Client: The target is the ATP synthase epsilon chain of Hydrogenovibrio crunogenus: MAVSMQVDIVSAEGSLFSGKADMVFAQAADGEVGILPKHTQLLTQLKPGQVRVVSGDEEDSFFINSGVLEVQPSVVTILADTAIRAEDLDQAAAEEAKRRAEDAMEQAKSDTDIARAQIELAEAVAQIQTITKLRDRLHKTGLS

The starting design is a 63-residue minibinder: SSPLMKKILAYLRLIRKYAKEMSKKELQEIVDDLEEKIKDDPDPGVRKVGNIVIKMTQVFINQ

A model of the two together, with the target as the first chain:
Amino acid sequence: MAVSMQVDIVSAEGSLFSGKADMVFAQAADGEVGILPKHTQLLTQLKPGQVRVVSGDEEDSFFINSGVLEVQPSVVTILADTAIRAEDLDQAAAEEAKRRAEDAMEQAKSDTDIARAQIELAEAVAQIQTITKLRDRLHKTGLS
Amino acid sequence: SSPLMKKILAYLRLIRKYAKEMSKKELQEIVDDLEEKIKDDPDPGVRKVGNIVIKMTQVFINQ
């Protein structure tokens, strides 16, 4: 298809991405969604996870901690509390956050403390997975 | 980056976390506040983001 769509990724810090793409993949609460140009309208929430923006042979990868995906036929907008390019993620900090969340879950005395620790764990795991997927892609292309 | 953009995204965070515990009146107040504040903002990006948050809030109102 020669048709593309406009993709905007915006956080409180400003615009992280604005450009044309052939495909967008994001982690909705119900699972991964893939968006192509002329997709039907969609408004859904995002869980912590990778966002991939694909244009031809190029791919940009991002981590979104939470947010909203709005799809229109020619425009996709992602609103995030925090959005970071995958290559800018700090793996050591994400591994430490994972360990802290695991420790908090083991020490939790209430369902509320367990739920909070589970949220923190999901975010840390999603960051680590985003980093891992980027590293694996770069390895397959001989760039890592 | 703008103060209004930060407020819009703060509203999004609030409704995503607490909308099920908020009354329809409280949710409508957010919609009304956003509509008033974004209509005169010169940045089309701010207006676009504000309208998305309005749409999301209205989904919760209509539950």
């Amino acid at each position: 298809m020669a048709v593309s769509m406009q993709v905007d990724i915006v956080s409180a810090e400003g615009s992280l991405f604005s450009g044309k793409a052939d495909m967008v993949f994001a982690q909705a609460a119900d699972g991964e969604v893939g968006i192509l140009p002329k997709h039907t309208q969609l408004l859904t929430q995002l869980k912590p996870g990778q966002v991939r923006v694909v244009s031809g042979d190029e791919e940009d990868s991002f981590f979104i901690n939470s947010g909203v995906l709005e799809v229109q036929p020619s425009v996709v907008t992602i609103l995030a509390d925090t959005a970071i390019r995958a290559e800018d993620l700090d793996q050591a900090a994400a591994e430490e956050a994972k360990r802290r969340a695991e420790d908090a879950m083991e020490q939790a005395k209430s369902d509320t403390d367990i739920a909070r620790a589970q949220i923190e764990l999901a975010e840390a795991v999603a960051q680590i997975q985003t980093i891992t997927k980027l590293r694996d892609r770069l390895h397959k292309t001989g760039l890592s | 980056s703008s103060p209004l953009m930060k407020k819009i995204l703060a509203y999004l965070r609030l409704i995503r976390k607490y909308a099920k515990e908020m009354s329809k009146k409280e949710l409508q107040e957010i919609v009304d506040d956003l509509e008033e504040k974004i209509k005169d903002d010169p940045d089309p990006g701010v207006r676009k983001v504000g309208n998305i948050v309005i749409k999301m809030t209205q989904v919760f109102i209509n539950q």

What does the site look like?

Consultant: It is mostly strand surface. Target V10, L43, V68 and L79 provide hydrophobic patches, alongside acidic D8, E70 and D81 and a loop from S11 to G14. The binder lays helices 1 and 3 against it. All structures and effects here are computed by a prediction model, not measured. Each candidate is compared with the reference, the best design so far.

Client: How does the K48T substitution alter the interaction?

Consultant: The predicted interaction is diminished. Binder K48, on helix 3, forms a salt bridge with target D8 and a hydrogen bond to target T77. Threonine is short and uncharged, so probably cannot replace those links, though the model cannot place this candidate reliably.

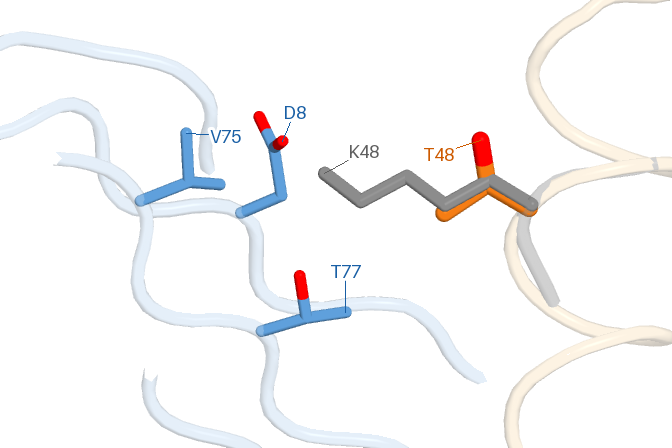
K48T overlaid on the reference pose, with the old side chain gray, the new one orange, and target D8, V75 and T77 blue. Here and below, any dashes link polar atoms that lie close in one sampled model; the discussion ignores those that don't recur across predictions.

Client: Is I52L positive, negative or null for affinity?

Consultant: Negative, most likely, by prediction. Binder I52, on helix 3, rests against target E70, T77 and L79. Leucine keeps the size and hydrophobicity but branches differently, and the binding arrangement becomes uncertain, suggesting that shape matters here.

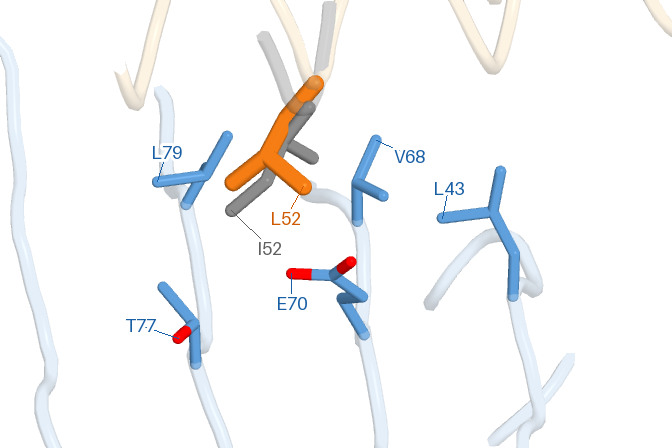
I52L beside target E70, T77 and L79.

Client: How would you classify L9N?

Consultant: Affinity-reducing, in the model. Binder L9, on helix 1, lies against target S11 and A12. No dependable pose emerges with asparagine, whose polar amide may be costly to bury there.

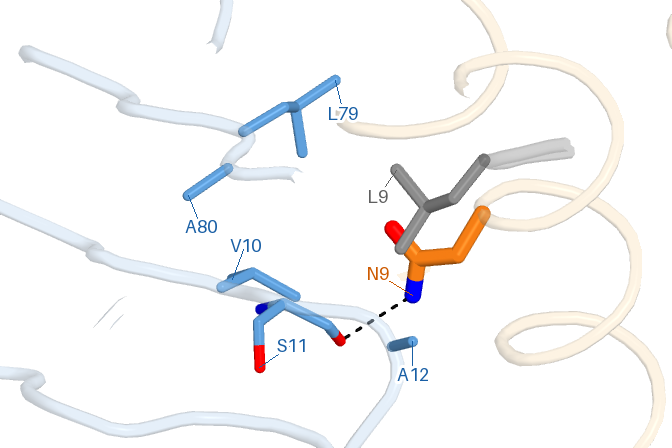
L9N beside target V10, S11 and A12.

Client: Is binding lower or higher after V49F?

Consultant: Lower, as predicted. Binder V49, on helix 3, meets target L79. A phenyl ring may be too bulky for that space, although the candidate's placement is too uncertain to show a clash.

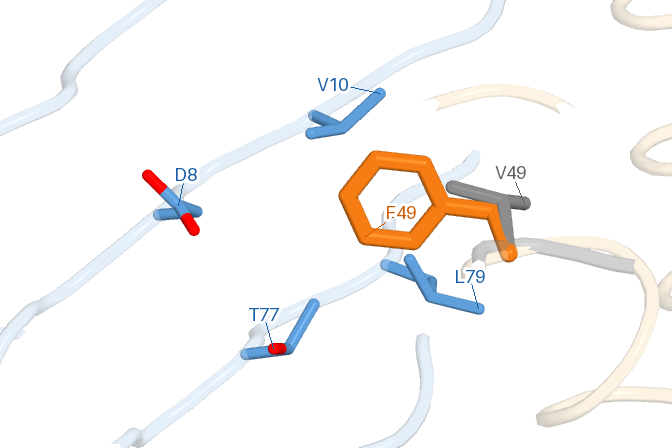
V49F overlaid on the reference pose, near target V10, T77 and L79.

Client: Does I52W improve on the reference?

Consultant: No, predicted binding declines. Isoleucine's fit against target E70, T77 and L79 gives way to an unresolved arrangement, plausibly because the broad indole needs more room.

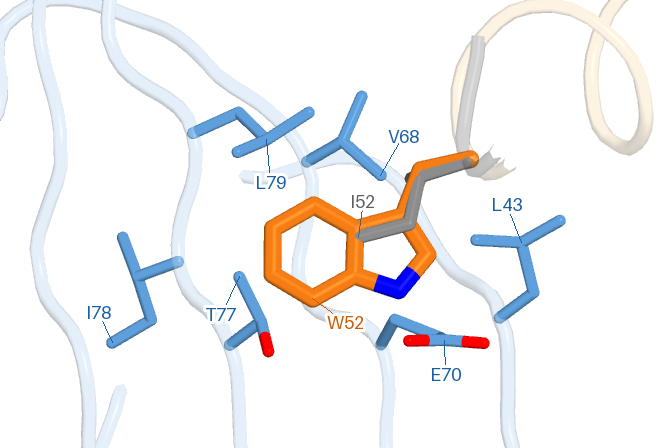
I52W overlaid on the reference pose, near target E70, T77 and L79.

Client: What does K55P do to the interaction?

Consultant: It diminishes the modelled interaction. Binder K55 pairs with target E70. Proline removes the charge and may also distort helix 3; without a trustworthy pose, either could be responsible.

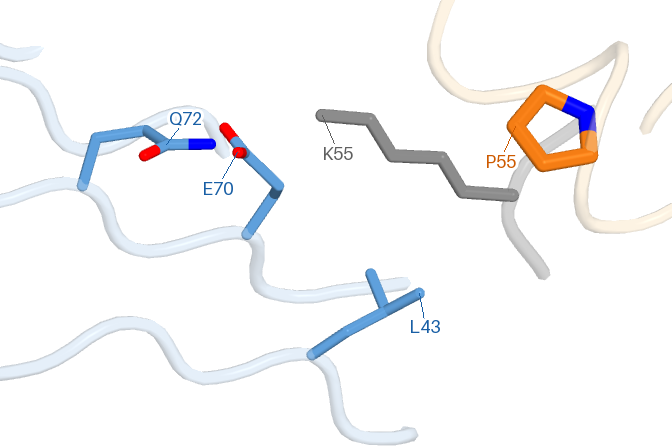
K55P beside target L43, E70 and Q72.

Client: How do you rate I52N for affinity?

Consultant: The prediction is negative. The model finds no settled placement, and asparagine presumably covers target T77 and L79 less well than the hydrocarbon of isoleucine does. The starting design remains the reference.

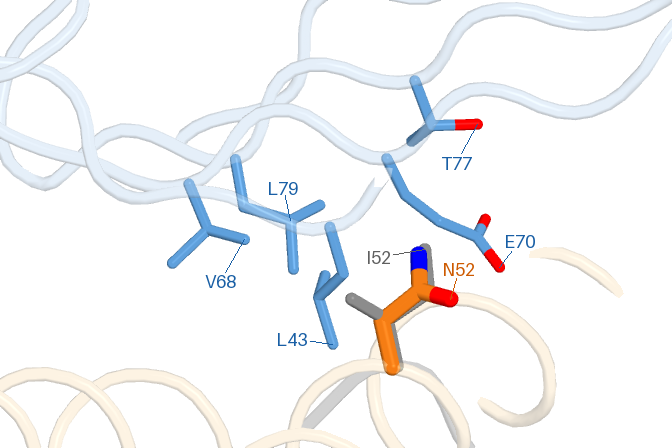
I52N overlaid on the reference pose, near target E70, T77 and L79.

Client: Is M56Y affinity-enhancing, affinity-reducing or neutral?

Consultant: Predicted to be affinity-enhancing. Binder M56, on helix 3, covers target L43 and V68. Tyrosine keeps both contacts and hydrogen-bonds to target Q45, so a ring with a polar tip seems to suit this border of the hydrophobic patch. Binder R16 gives up its own hydrogen bond to Q45 and meets target V68, while binder K55 reaches target L43. M56Y is carried forward.

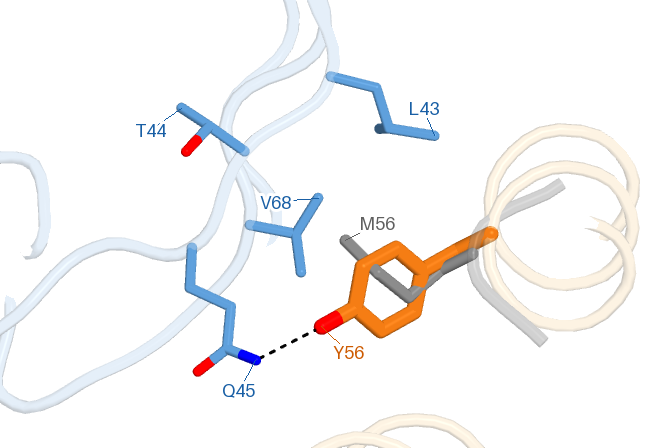
M56Y beside target L43, Q45 and V68.

Client: Does S1H make binding lower or higher?

Consultant: Higher, in the model. At the binder's N-terminus, serine hydrogen-bonds to the backbone of target A12. Histidine instead bonds to the backbone of target S11 and G14 and leans on A12 and G14. This broader hold on the loop may outweigh the packing that binder M5 and L9 lose around target V10 to A12. S1H joins the reference.

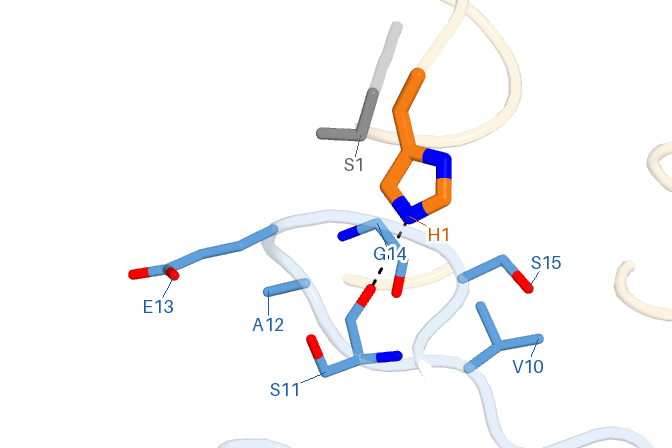
S1H beside target S11, A12 and G14.

Client: Is binding improved with R16T?

Consultant: No, predicted binding is on a par. Binder R16, on helix 1, lies along target S66, G67 and V68, with a hydrogen bond to S66 and a salt bridge to target D81. Threonine only grazes target Q45 and S66. New packing of binder L12 on target V68 and binder R13 on D81 may compensate. The reference keeps arginine.

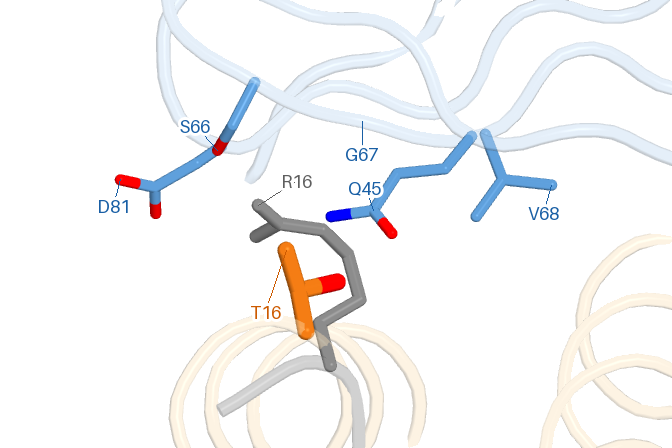
R16T beside target Q45, S66 and D81.

Client: How does Y56N change the interaction?

Consultant: The computed interaction is greatly diminished. Tyrosine spans target L43, V68 and Q45. Asparagine can form hydrogen bonds but probably lacks the reach and nonpolar surface for that role, and no reliable complex emerges.

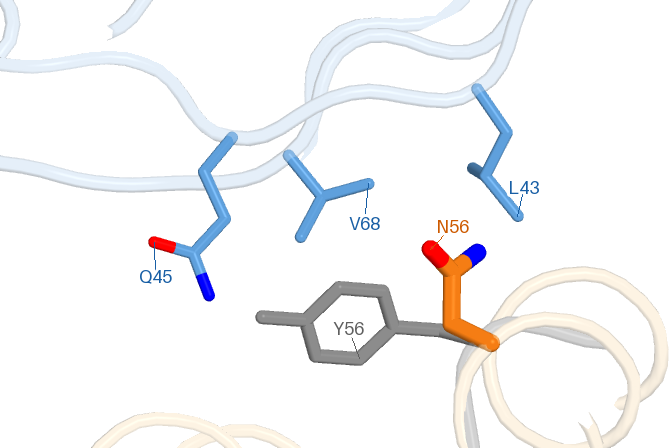
Y56N overlaid on the reference pose, near target L43, Q45 and V68.

Client: What is your rating for H1L/Y56R?

Consultant: Strongly negative for expected affinity. Leucine lacks histidine's hydrogen-bonding ring at the target loop, and arginine would bring charge to hydrophobic target L43 and V68. The pose is uncertain, and the loss cannot be assigned to either substitution alone.

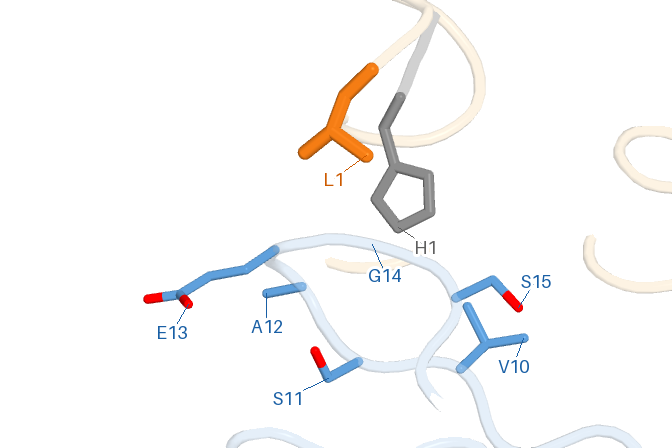
H1L overlaid on the reference pose, near target S11, A12 and G14.

Client: Which class does L9Y/K48H fall into?

Consultant: Sharply affinity-reducing, by prediction. Binder L9 only brushes the target, whereas tyrosine contacts target S11, A12 and L79 and hydrogen-bonds to the V10 backbone. However, binder H48 loses the salt bridge to target D8, while keeping the bond to target T77, and binder H1 loses its hydrogen bonds to the loop. Those losses may dominate, but the two substitutions' effects are not separated.

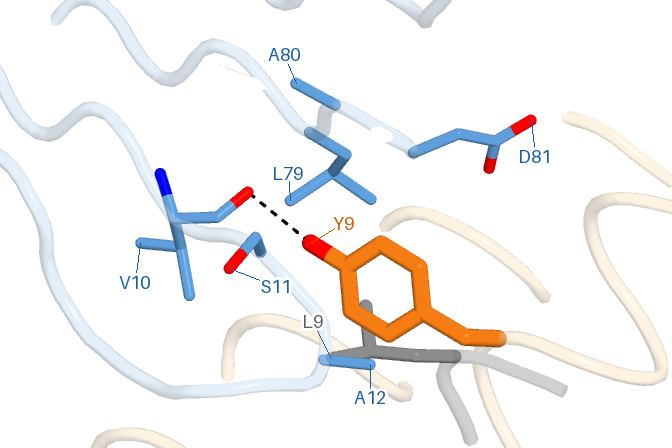
L9Y beside target V10, S11, A12 and L79.

Client: Is binding lower or higher with R13K?

Consultant: Neither; it is modelled as essentially the same. On helix 1, binder R13 makes only marginal contact with target D81 in this reference, and lysine sits against it. Both offer positive charge near that acid, which may explain the tie. Arginine stays.

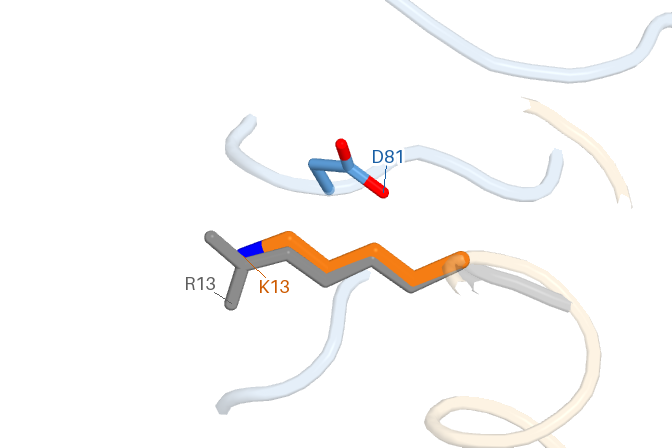
R13K beside target D81.

Client: Does K55F bind better than the reference?

Consultant: No, predicted binding declines steeply. Phenylalanine finds target L43 but gives up lysine's salt bridge to target E70. Together with K55P, this suggests that the charge pair is worth more than extra hydrophobic contact.

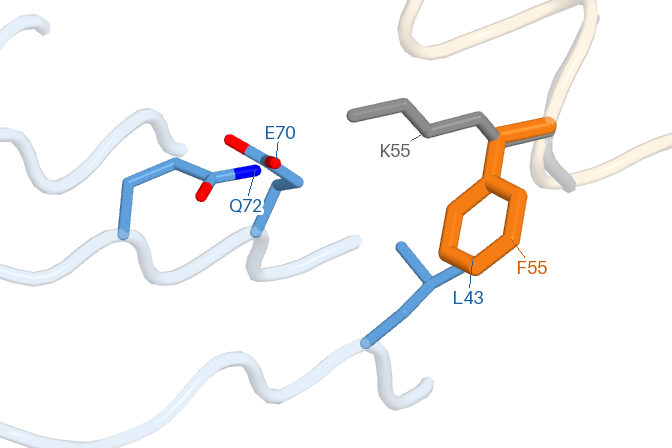
K55F beside target L43, E70 and Q72.

Client: How does I52F affect the interaction?

Consultant: The predicted interaction is much diminished, with no well-defined pose. A flat ring apparently cannot reproduce isoleucine's fit against target E70, T77 and L79. Since leucine, tryptophan and asparagine also fall short, the likely requirement is a particular shape as well as hydrophobicity.

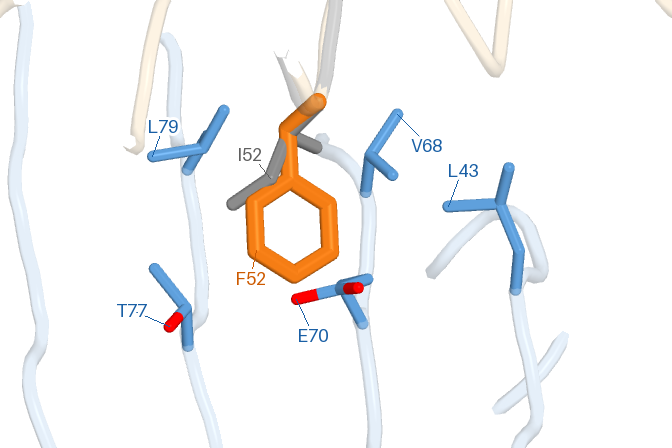
I52F overlaid on the reference pose, near target E70, T77 and L79.

Client: Is L9F/R16L positive, negative or null?

Consultant: Positive, most likely, for modelled affinity. Binder F9 turns leucine's glancing contact into packing across target V10, S11, A12, L79 and A80. Binder L16 sheds arginine's hydrogen bond and salt bridge but lies against target Q45, S66 and G67. Binder H1 also trades a backbone hydrogen bond from target S11 to E13. Broader nonpolar coverage is a plausible cause, though neither substitution is tested alone. Both enter the reference.

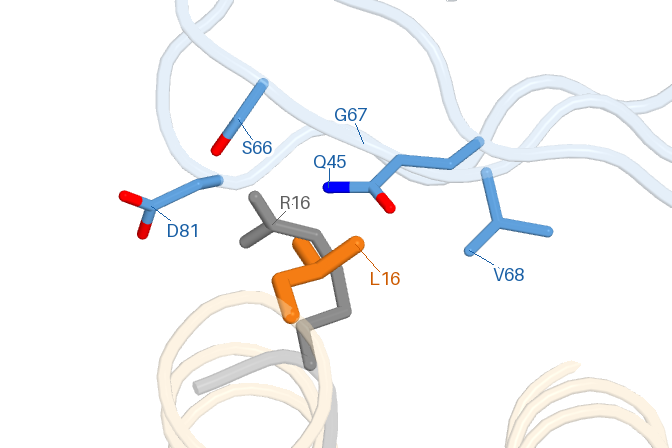
R16L beside target Q45, S66 and G67.

Client: How would you classify G45L?

Consultant: Neutral for predicted affinity. Binder G45, on helix 3, has no consistent target contact. Leucine reaches target V10, as binder V49 now does, and binder M5 meets target A12. The contacts do not explain why this brings no gain. Glycine stays.

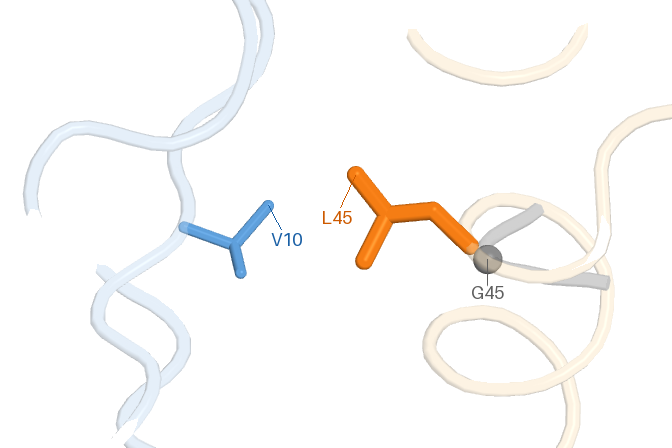
Binder G45L beside target V10.

Client: Which design is best overall?

Consultant: The one carrying S1H/L9F/R16L/M56Y, which is predicted to bind far better than the start and has a confidently modelled interface: HSPLMKKIFAYLRLILKYAKEMSKKELQEIVDDLEEKIKDDPDPGVRKVGNIVIKYTQVFINQ

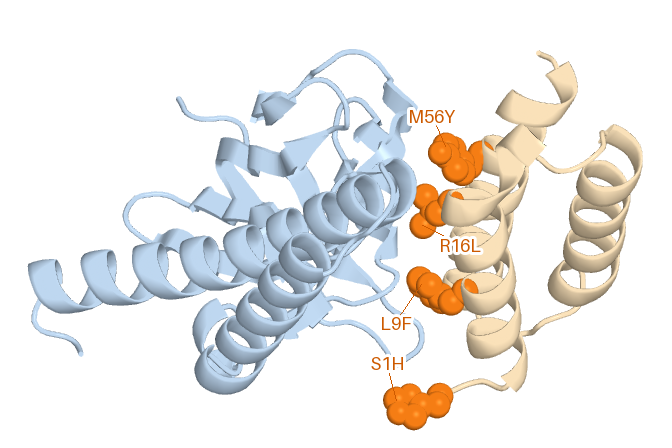
The final complex, with the target pale blue, the binder pale orange and the side chains that differ from the start as orange spheres.

Client: What does this target want from a binder?

Consultant: The predictions favor a closely fitted hydrophobic centre flanked by positive charges. Binder I52, V49 and L12 gather around target L79, while binder K48 and K55 pair with target D8 and E70. Arginine or lysine serves at binder position 13, near target D81.

They also favor binder Y56, covering target L43 and V68 while bonding to Q45, and binder H1 against the target loop's backbone. Binder F9 and L16 are favored as a pair, and position 16 does not appear to need a charge.

The changes they disfavor in the binder are reshaping I52, putting a bulky ring at 49, giving up the lysine at 48 or 55, and placing a small polar residue such as asparagine at 9 or 56.